# Mutations in a minibinder against an AfsR/SARP family regulator

The target is an AfsR/SARP family transcriptional regulator from Bacillales, possibly a single domain of it.

Target sequence: MSLFQQVTFVDGGQEIPLRWRTAKVQQLFLYLVQHRGTTVNKTAIIELLWPELEPEKANHQLYTAIYHIRKTLAPFSKYFQISNTSEGYKVKLEQTSLDVEQFERFFRSDLSLSAETIDEYEQAIALCRGDYLQEHNYIWAESERQRLQLQWVQTALKMVDWYYANDEWDKAITLCLDICQRYPLEEEAYFFLMKIFADMGRHSSVHKQYDQLTSVLWNELQEQPNPANTEWYQLWKQKNKE

Starting binder: MRRRREKMSPEERELFIQLLKAQRRLRRAKDPEEIEALIAEIKALFEALAQFSGAMDPERFIRALEEFGRR

This is the structural model for those sequences.
């Protein structure tokens, strides 16, 4: 099952469309999947999905939504199990590879980066095809999106540093551009690009990256680049005026 | 990321921008007291955002930030 970028379920090499009765039924399922293996309290679900309804009506909506989830998942019951208690509902995923969990296991392994492990790093960052639940604007997913972004960016920048130190400049540039495209506010990626382009003698590209960084920080946050980046750029410009 | 912010209320969007700014400051911070204050600020901003959702649980992210801040 994939939760990065597009939510997909694959069985036997085939993508299986999970069809939801309504957008709220889909949201409830994905909320339970985020908390997989843990009971989610009924009050929390009601406050999320039906905050405007009186408790009795909200409980009926919840019961109906769970019924529809069970109906959709019935053909796949060996992979998805929904249980309930008096307190709430839990989804358990079994015999299912989840891309978020695969990436998390890699990150927690704290594997040292070397020539022997770079391929494992490449496989791990490739799991993250896009943001966690990218196609959905669920506010409740935002803290998990940012947590996974923090981990992915840390991993990717470690790889950039390794590629750069090992003269794999094309791979370092490609990965930095991917970071900037996914996360335009990730300032360190622009800083690596500027340093790599400077070492290559690609001076117009250094200016371009600094200008793009300055523009995005101002437009989005009304802030300037970090002083260290600005100082590096000004010193570099001084040395290369000629 | 911009599409998600465009669908937020003005109040939610402002909280989200403050989160981004606080995280940028956290990445630059070296003083342990400043790091702790920034993590507390980020936690409070997530708690304020949770008032719009009621369902957000930021604890895993706060722990990740604490590990990042310890370097």

All structures and binding changes described here were computed, not measured.

## 1. Positions 27 and 65

The first mutant had leucine in place of Arg27, which formed a salt bridge with target Glu186, and isoleucine in place of Leu65, which grazed target Leu150. The pair was predicted to be tolerated, and the starting design remained the parent. Leu27 found no lasting partner and Ile65 stayed peripheral, suggesting that the bridge was dispensable.

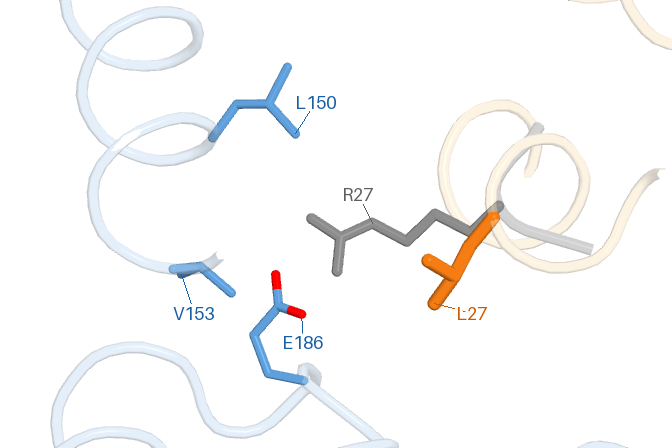
Leucine (orange) in place of Arg27 (gray), with target Leu150, Val153 and Glu186 (blue). Each close-up shows one of several predicted models, with close polar atoms joined by dashes; the text counts only contacts that most of the models share.

## 2. Positions 55 and 60

Serine stood in place of Ala55, which lay against target Tyr31 and Leu48, and lysine in place of Arg60, which paired with target Glu144. Predicted affinity hardly moved, so the parent stayed. Ser55 made only glancing contacts, while Lys60 lost the bridge but still packed on target Arg147.

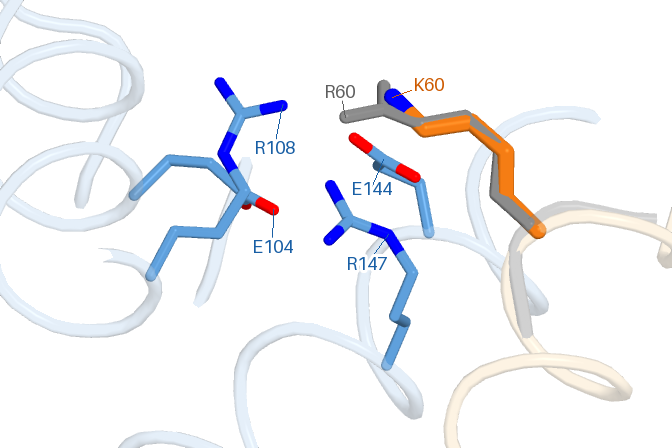
Lysine in place of Arg60, with target Glu104, Arg108, Glu144 and Arg147.

## 3. Positions 46, 55, 60 and 61

This mutant combined histidine in place of Phe46, tyrosine in place of Ala55, lysine in place of Arg60 and threonine in place of Phe61. Both phenylalanines had touched target Ser143, with Phe61 also covering Gln146 and Arg147. The mutant underperformed in silico and was dropped. The binder shifted, His46 and Tyr55 largely disengaged, and Thr61 retained only target Gln146. Since Lys60 had been tolerated, lost packing at the other sites was the likelier cause.

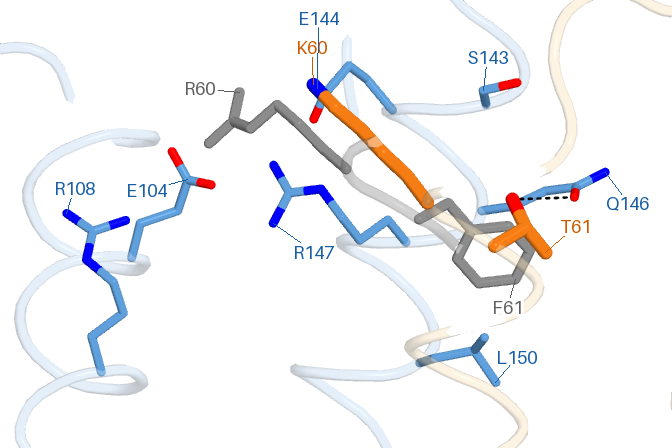
Threonine in place of Phe61 and lysine in place of Arg60, with target residues including Ser143, Glu144, Gln146 and Arg147.

## 4. Positions 5 and 17

Leucine was put in place of Arg5, a salt-bridge partner of target Glu220, and glutamate in place of Ile17, which brushed target Glu220 and Leu221. The mutations were expected to leave affinity about the same and were not retained. Both new residues stayed marginal, implying that this bridge also mattered little.

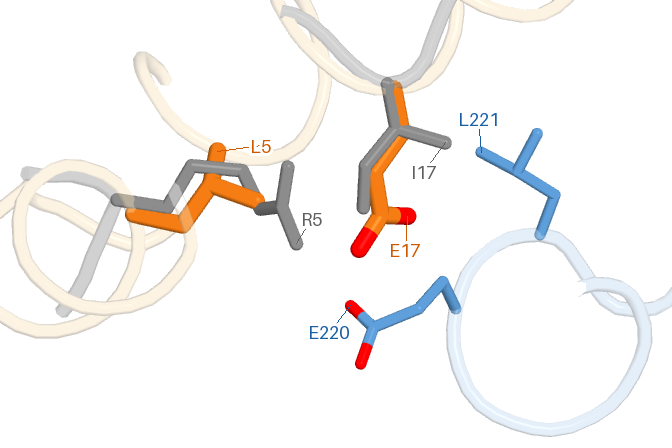
Glutamate in place of Ile17 and leucine in place of Arg5, with target Glu220 and Leu221.

## 5. Positions 28 and 54

Alanine went in place of Arg28, which hydrogen-bonded to target Asn226, and proline in place of Gly54, which skimmed target Glu47. Predicted affinity was higher, and this mutant became the parent. Ala28 gave up the hydrogen bond, but Pro54 packed on target Glu47 and neighbouring Ala55 gained target Trp140. Proline may have stiffened the loop in a useful shape, although neither mutation was tested alone.

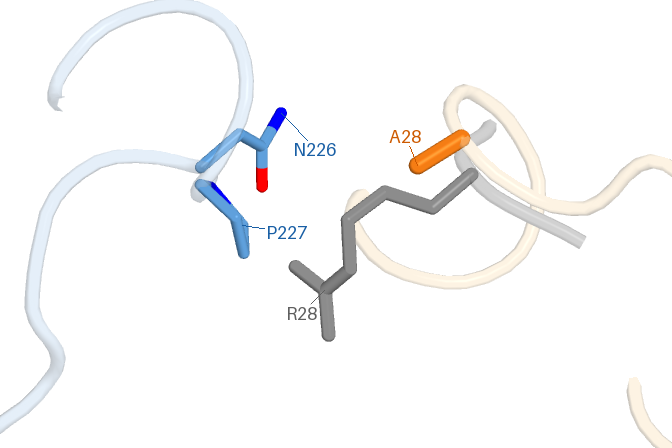
Alanine in place of Arg28, with target Asn226 and Pro227.

## 6. Positions 16 and 23

The next mutant carried methionine in place of Phe16, which rested on target Glu142, and asparagine in place of Gln23, which hydrogen-bonded to target Gln146. It matched the parent in silico without replacing it. Both contacts survived, as might be expected when one nonpolar group replaces another and an amide replaces an amide.

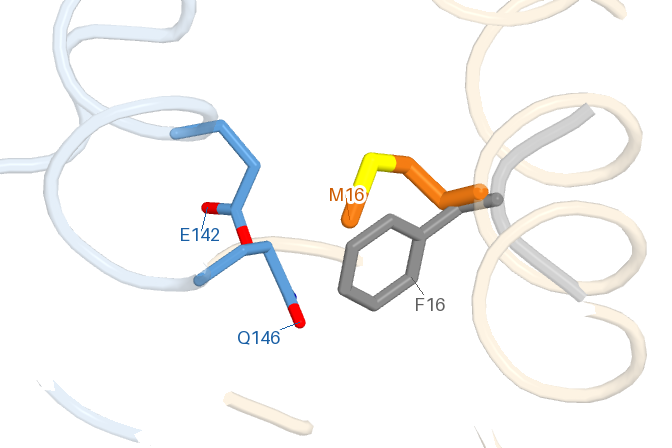
Methionine in place of Phe16, with target Glu142 and Gln146.

## 7. Positions 24 and 60

Lysine was introduced in place of Arg24, which bridged target Glu187 and Glu223, and methionine in place of Arg60, which in this parent bridged target Glu104 and Glu144. The pair was expected to reduce affinity and was discarded. Lys24 kept its bridges and hydrogen bonds, whereas Met60 kept only its packing on target Arg147. Removing the charge at binder position 60 may have been the cost, though lysine had earlier lost a bridge there without predicted harm.

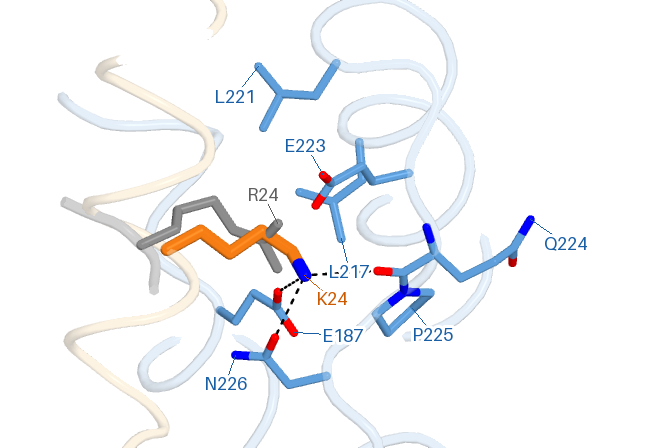
Lysine in place of Arg24, with target residues including Glu187, Glu223, Gln224 and Asn226.

## 8. Positions 4, 24, 28 and 64

The mutations were tyrosine in place of Arg4, methionine in place of Arg24, threonine in place of Ala28 and tyrosine in place of Ala64. Besides the bridges of Arg24, the parent had Arg4 paired with target Asp131 and Glu142, Ala28 near target Asn226 and Ala64 against target Arg147. Predicted affinity was far lower, and the parent stood. Both tyrosines made extensive contacts, but Met24 lost the entire polar network. Leaving acidic patches on the target without their cations plausibly outweighed the added packing.

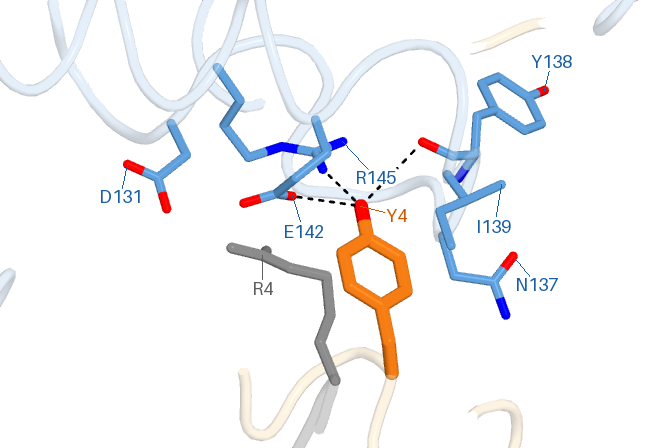
Tyrosine in place of Arg4, with target Asp131, Asn137, Tyr138, Ile139, Glu142 and Arg145.

## 9. Positions 61 and 68

Methionine stood in place of Phe61, which covered target Ser143, Gln146 and Arg147, and tyrosine in place of Phe68, which lay on target Leu150. The combination was predicted to be advantageous and became the parent. Met61 kept the same partners, Tyr68 also reached target Gln154, and binder Met8 gained target Ile139. A flexible chain may have fitted better at one site, and a polar-tipped ring at the other.

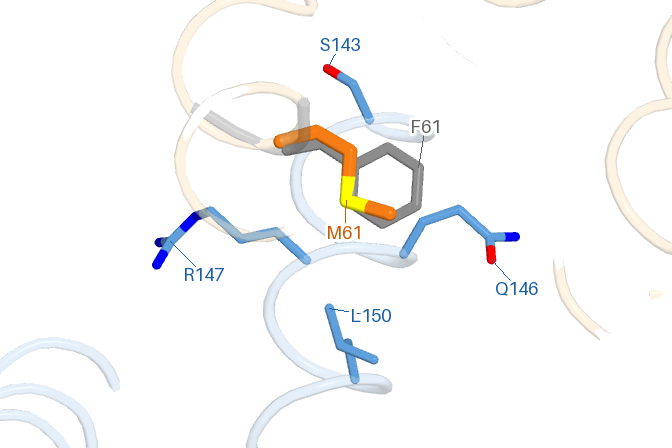
Methionine in place of Phe61, with target Ser143, Gln146, Arg147 and Leu150.

## 10. Positions 9 and 61

Threonine went in place of Ser9, which had no regular partner, and tryptophan in place of Met61, on the target's Ser143, Gln146 and Arg147. This mutant underperformed in silico and was set aside. Trp61 touched the same residues, but binder Met8, Phe46 and Met56 each lost packing. The bulky indole may have held its neighbours away from the target.

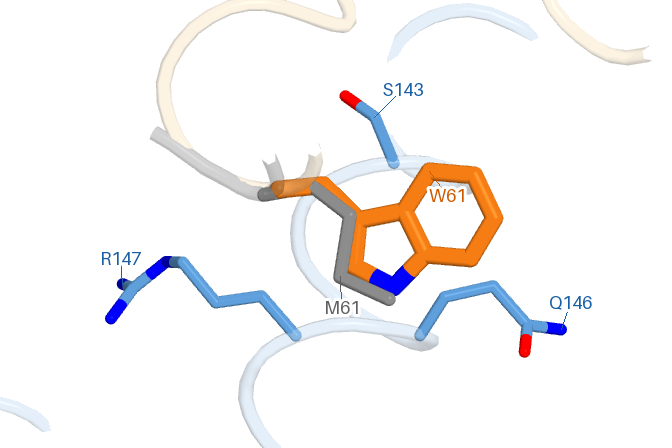
Tryptophan in place of Met61, with target Ser143, Gln146 and Arg147.

## 11. Positions 20, 27, 67 and 68

This mutant had glutamine in place of Leu20, leucine in place of Arg27, histidine in place of Glu67 and serine in place of Tyr68. On the target, Leu20 had touched Leu221, Arg27 Glu186, and Tyr68 Leu150 and Gln154; Glu67 had no partner. The set was predicted to be damaging and was not kept. Gln20 lay against target Leu185 and Leu221, Ser68 only hydrogen-bonded to target Gln154, and the other two made no lasting contact. Giving up nonpolar cover for the target's leucines was a likely cost.

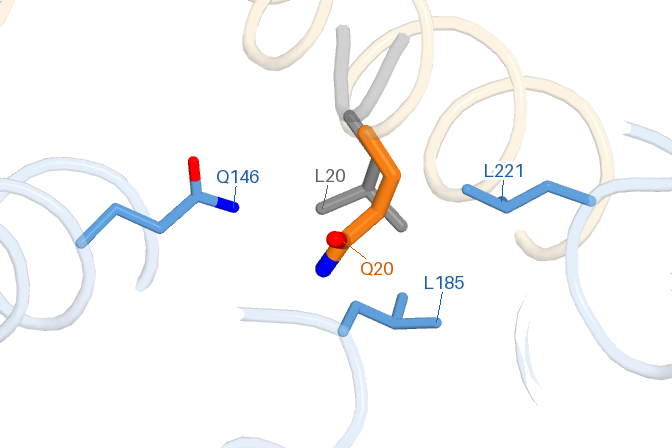
Glutamine in place of Leu20, with target Gln146, Leu185 and Leu221.

## 12. Positions 68 and 71

Leucine was put in place of Tyr68, which spanned target Leu150 and Gln154, and glutamine in place of Arg71, which grazed that same glutamine. Predicted affinity was lower, so the parent remained. Leu68 scarcely reached either residue and Gln71 lost contact, suggesting that this patch needed a ring's reach as well as nonpolar character.

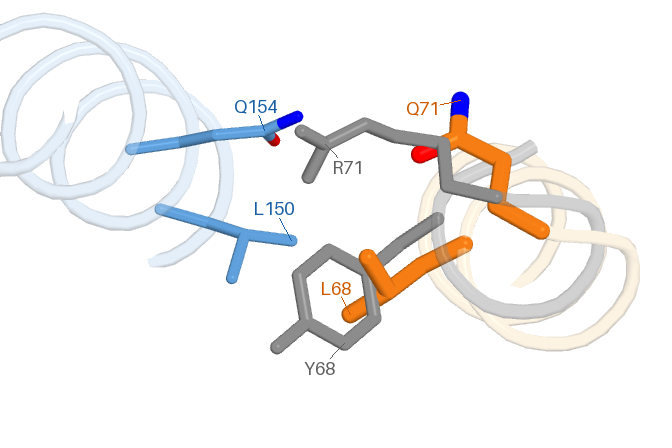
Leucine in place of Tyr68 and glutamine in place of Arg71, with target Leu150 and Gln154.

## 13. Positions 23 and 55

Tyrosine stood in place of Gln23, the hydrogen-bond partner of target Gln146, and phenylalanine in place of Ala55, which sat against target Tyr31, Leu48 and Trp140. The pair was expected to reduce affinity sharply and was dropped. Tyr23 packed without the hydrogen bond, while Phe55 traded target Trp140 for Ala44 and Glu47. Either ring may have been too large, as binder Arg2 and Arg4 each lost a salt bridge too.

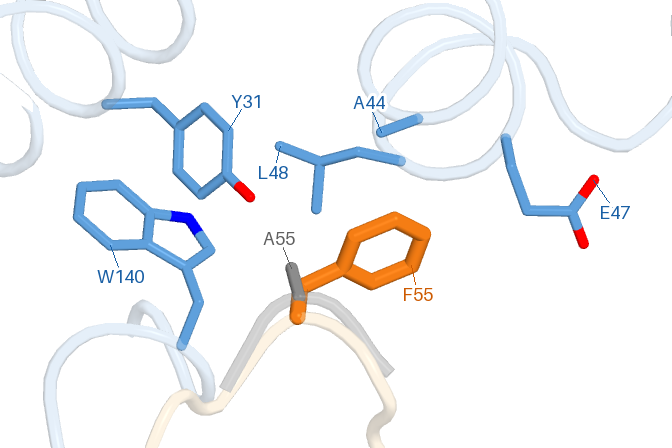
Phenylalanine in place of Ala55, with target Tyr31, Ala44, Glu47, Leu48 and Trp140.

## 14. Positions 64 and 71

Valine went in place of Ala64, which touched target Arg147, and asparagine in place of Arg71, at the fringe of target Gln154. The mutant underperformed in silico and was not retained. Val64 kept its partner and Asn71 had none. These small differences did not clearly explain the result, although valine suits a helix less well than alanine.

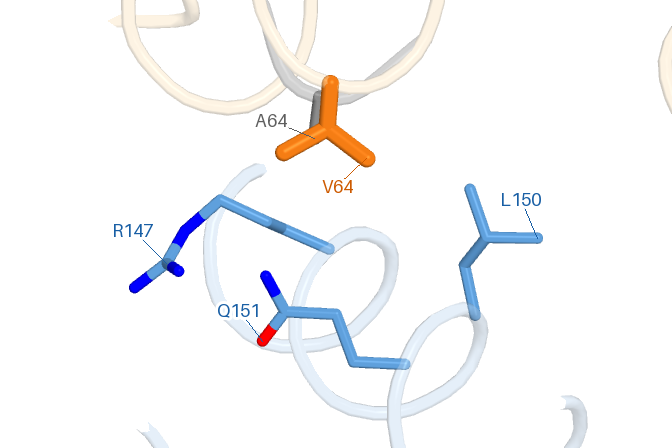
Valine in place of Ala64, with target Arg147, Leu150 and Gln151.

## 15. Positions 3, 5, 46 and 55

The mutations were alanine in place of Arg3, leucine in place of Arg5, methionine in place of Phe46 and glycine in place of Ala55. On the target, Arg3 had brushed Asn137, Arg5 had bridged Glu220, Phe46 had touched Ser143 and Gln146, and Ala55 had met Tyr31, Leu48 and Trp140. The set was expected to enhance affinity and was adopted. Ala3 and Leu5 made little or no contact, and Met46 kept target Ser143. The Gly55 backbone hydrogen-bonded to target Tyr31, and binder Pro54 packed on target Leu48. The loop may have settled closer, but no single mutation could be credited.

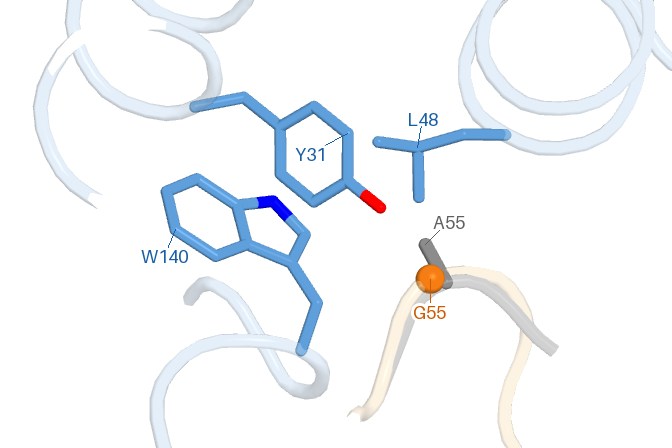
Glycine in place of Ala55, with target Tyr31, Leu48 and Trp140.

## The resulting design

Mutant 15, which also carried the mutations of mutants 5 and 9, was the best overall. Its predicted affinity was far higher than that of the starting design, and its interface was modelled with confidence.

Final binder: MRARLEKMSPEERELFIQLLKAQRRLRAAKDPEEIEALIAEIKALMEALAQFSPGMDPERMIRALEEYGRR

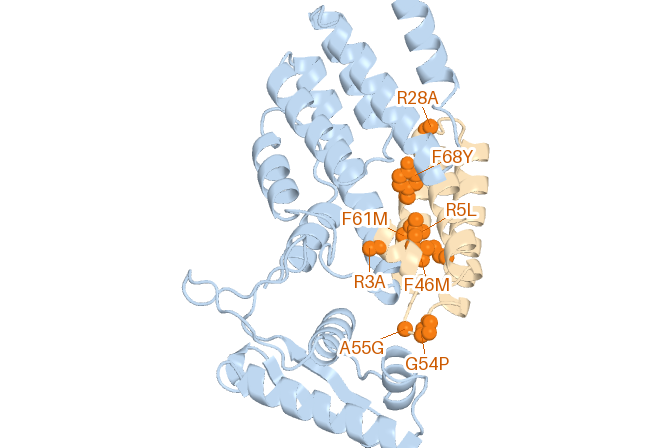
The final complex, with the target pale blue, the binder pale orange and side chains that differ from the start as orange spheres.

## What the predictions favored

Because mutations came in groups, each preference is an inference. The predictions favored cations at binder positions 24 (facing target Glu187 and Glu223), 60 (Glu104 and Glu144) and perhaps 4 (Glu142), while the bridges from binder positions 5 and 27 appeared expendable. They also favored an amide at position 23 for target Gln146.

For packing, they favored the binder's Leu20 on target Leu221, Met46 and Met61 along the target's Ser143 to Arg147 stretch, Ala64 against target Arg147, and Tyr68 across target Leu150 and Gln154. Beside target Tyr31 and Leu48, the preferred binder loop had proline at 54 and a very small residue at 55.

The binder features to avoid, on these predictions, were aromatic rings at 23 or 55, neutral residues at 24 or 60, a polar residue at 20, threonine or tryptophan at 61, added bulk at 64, and shorter side chains at 68 or 71.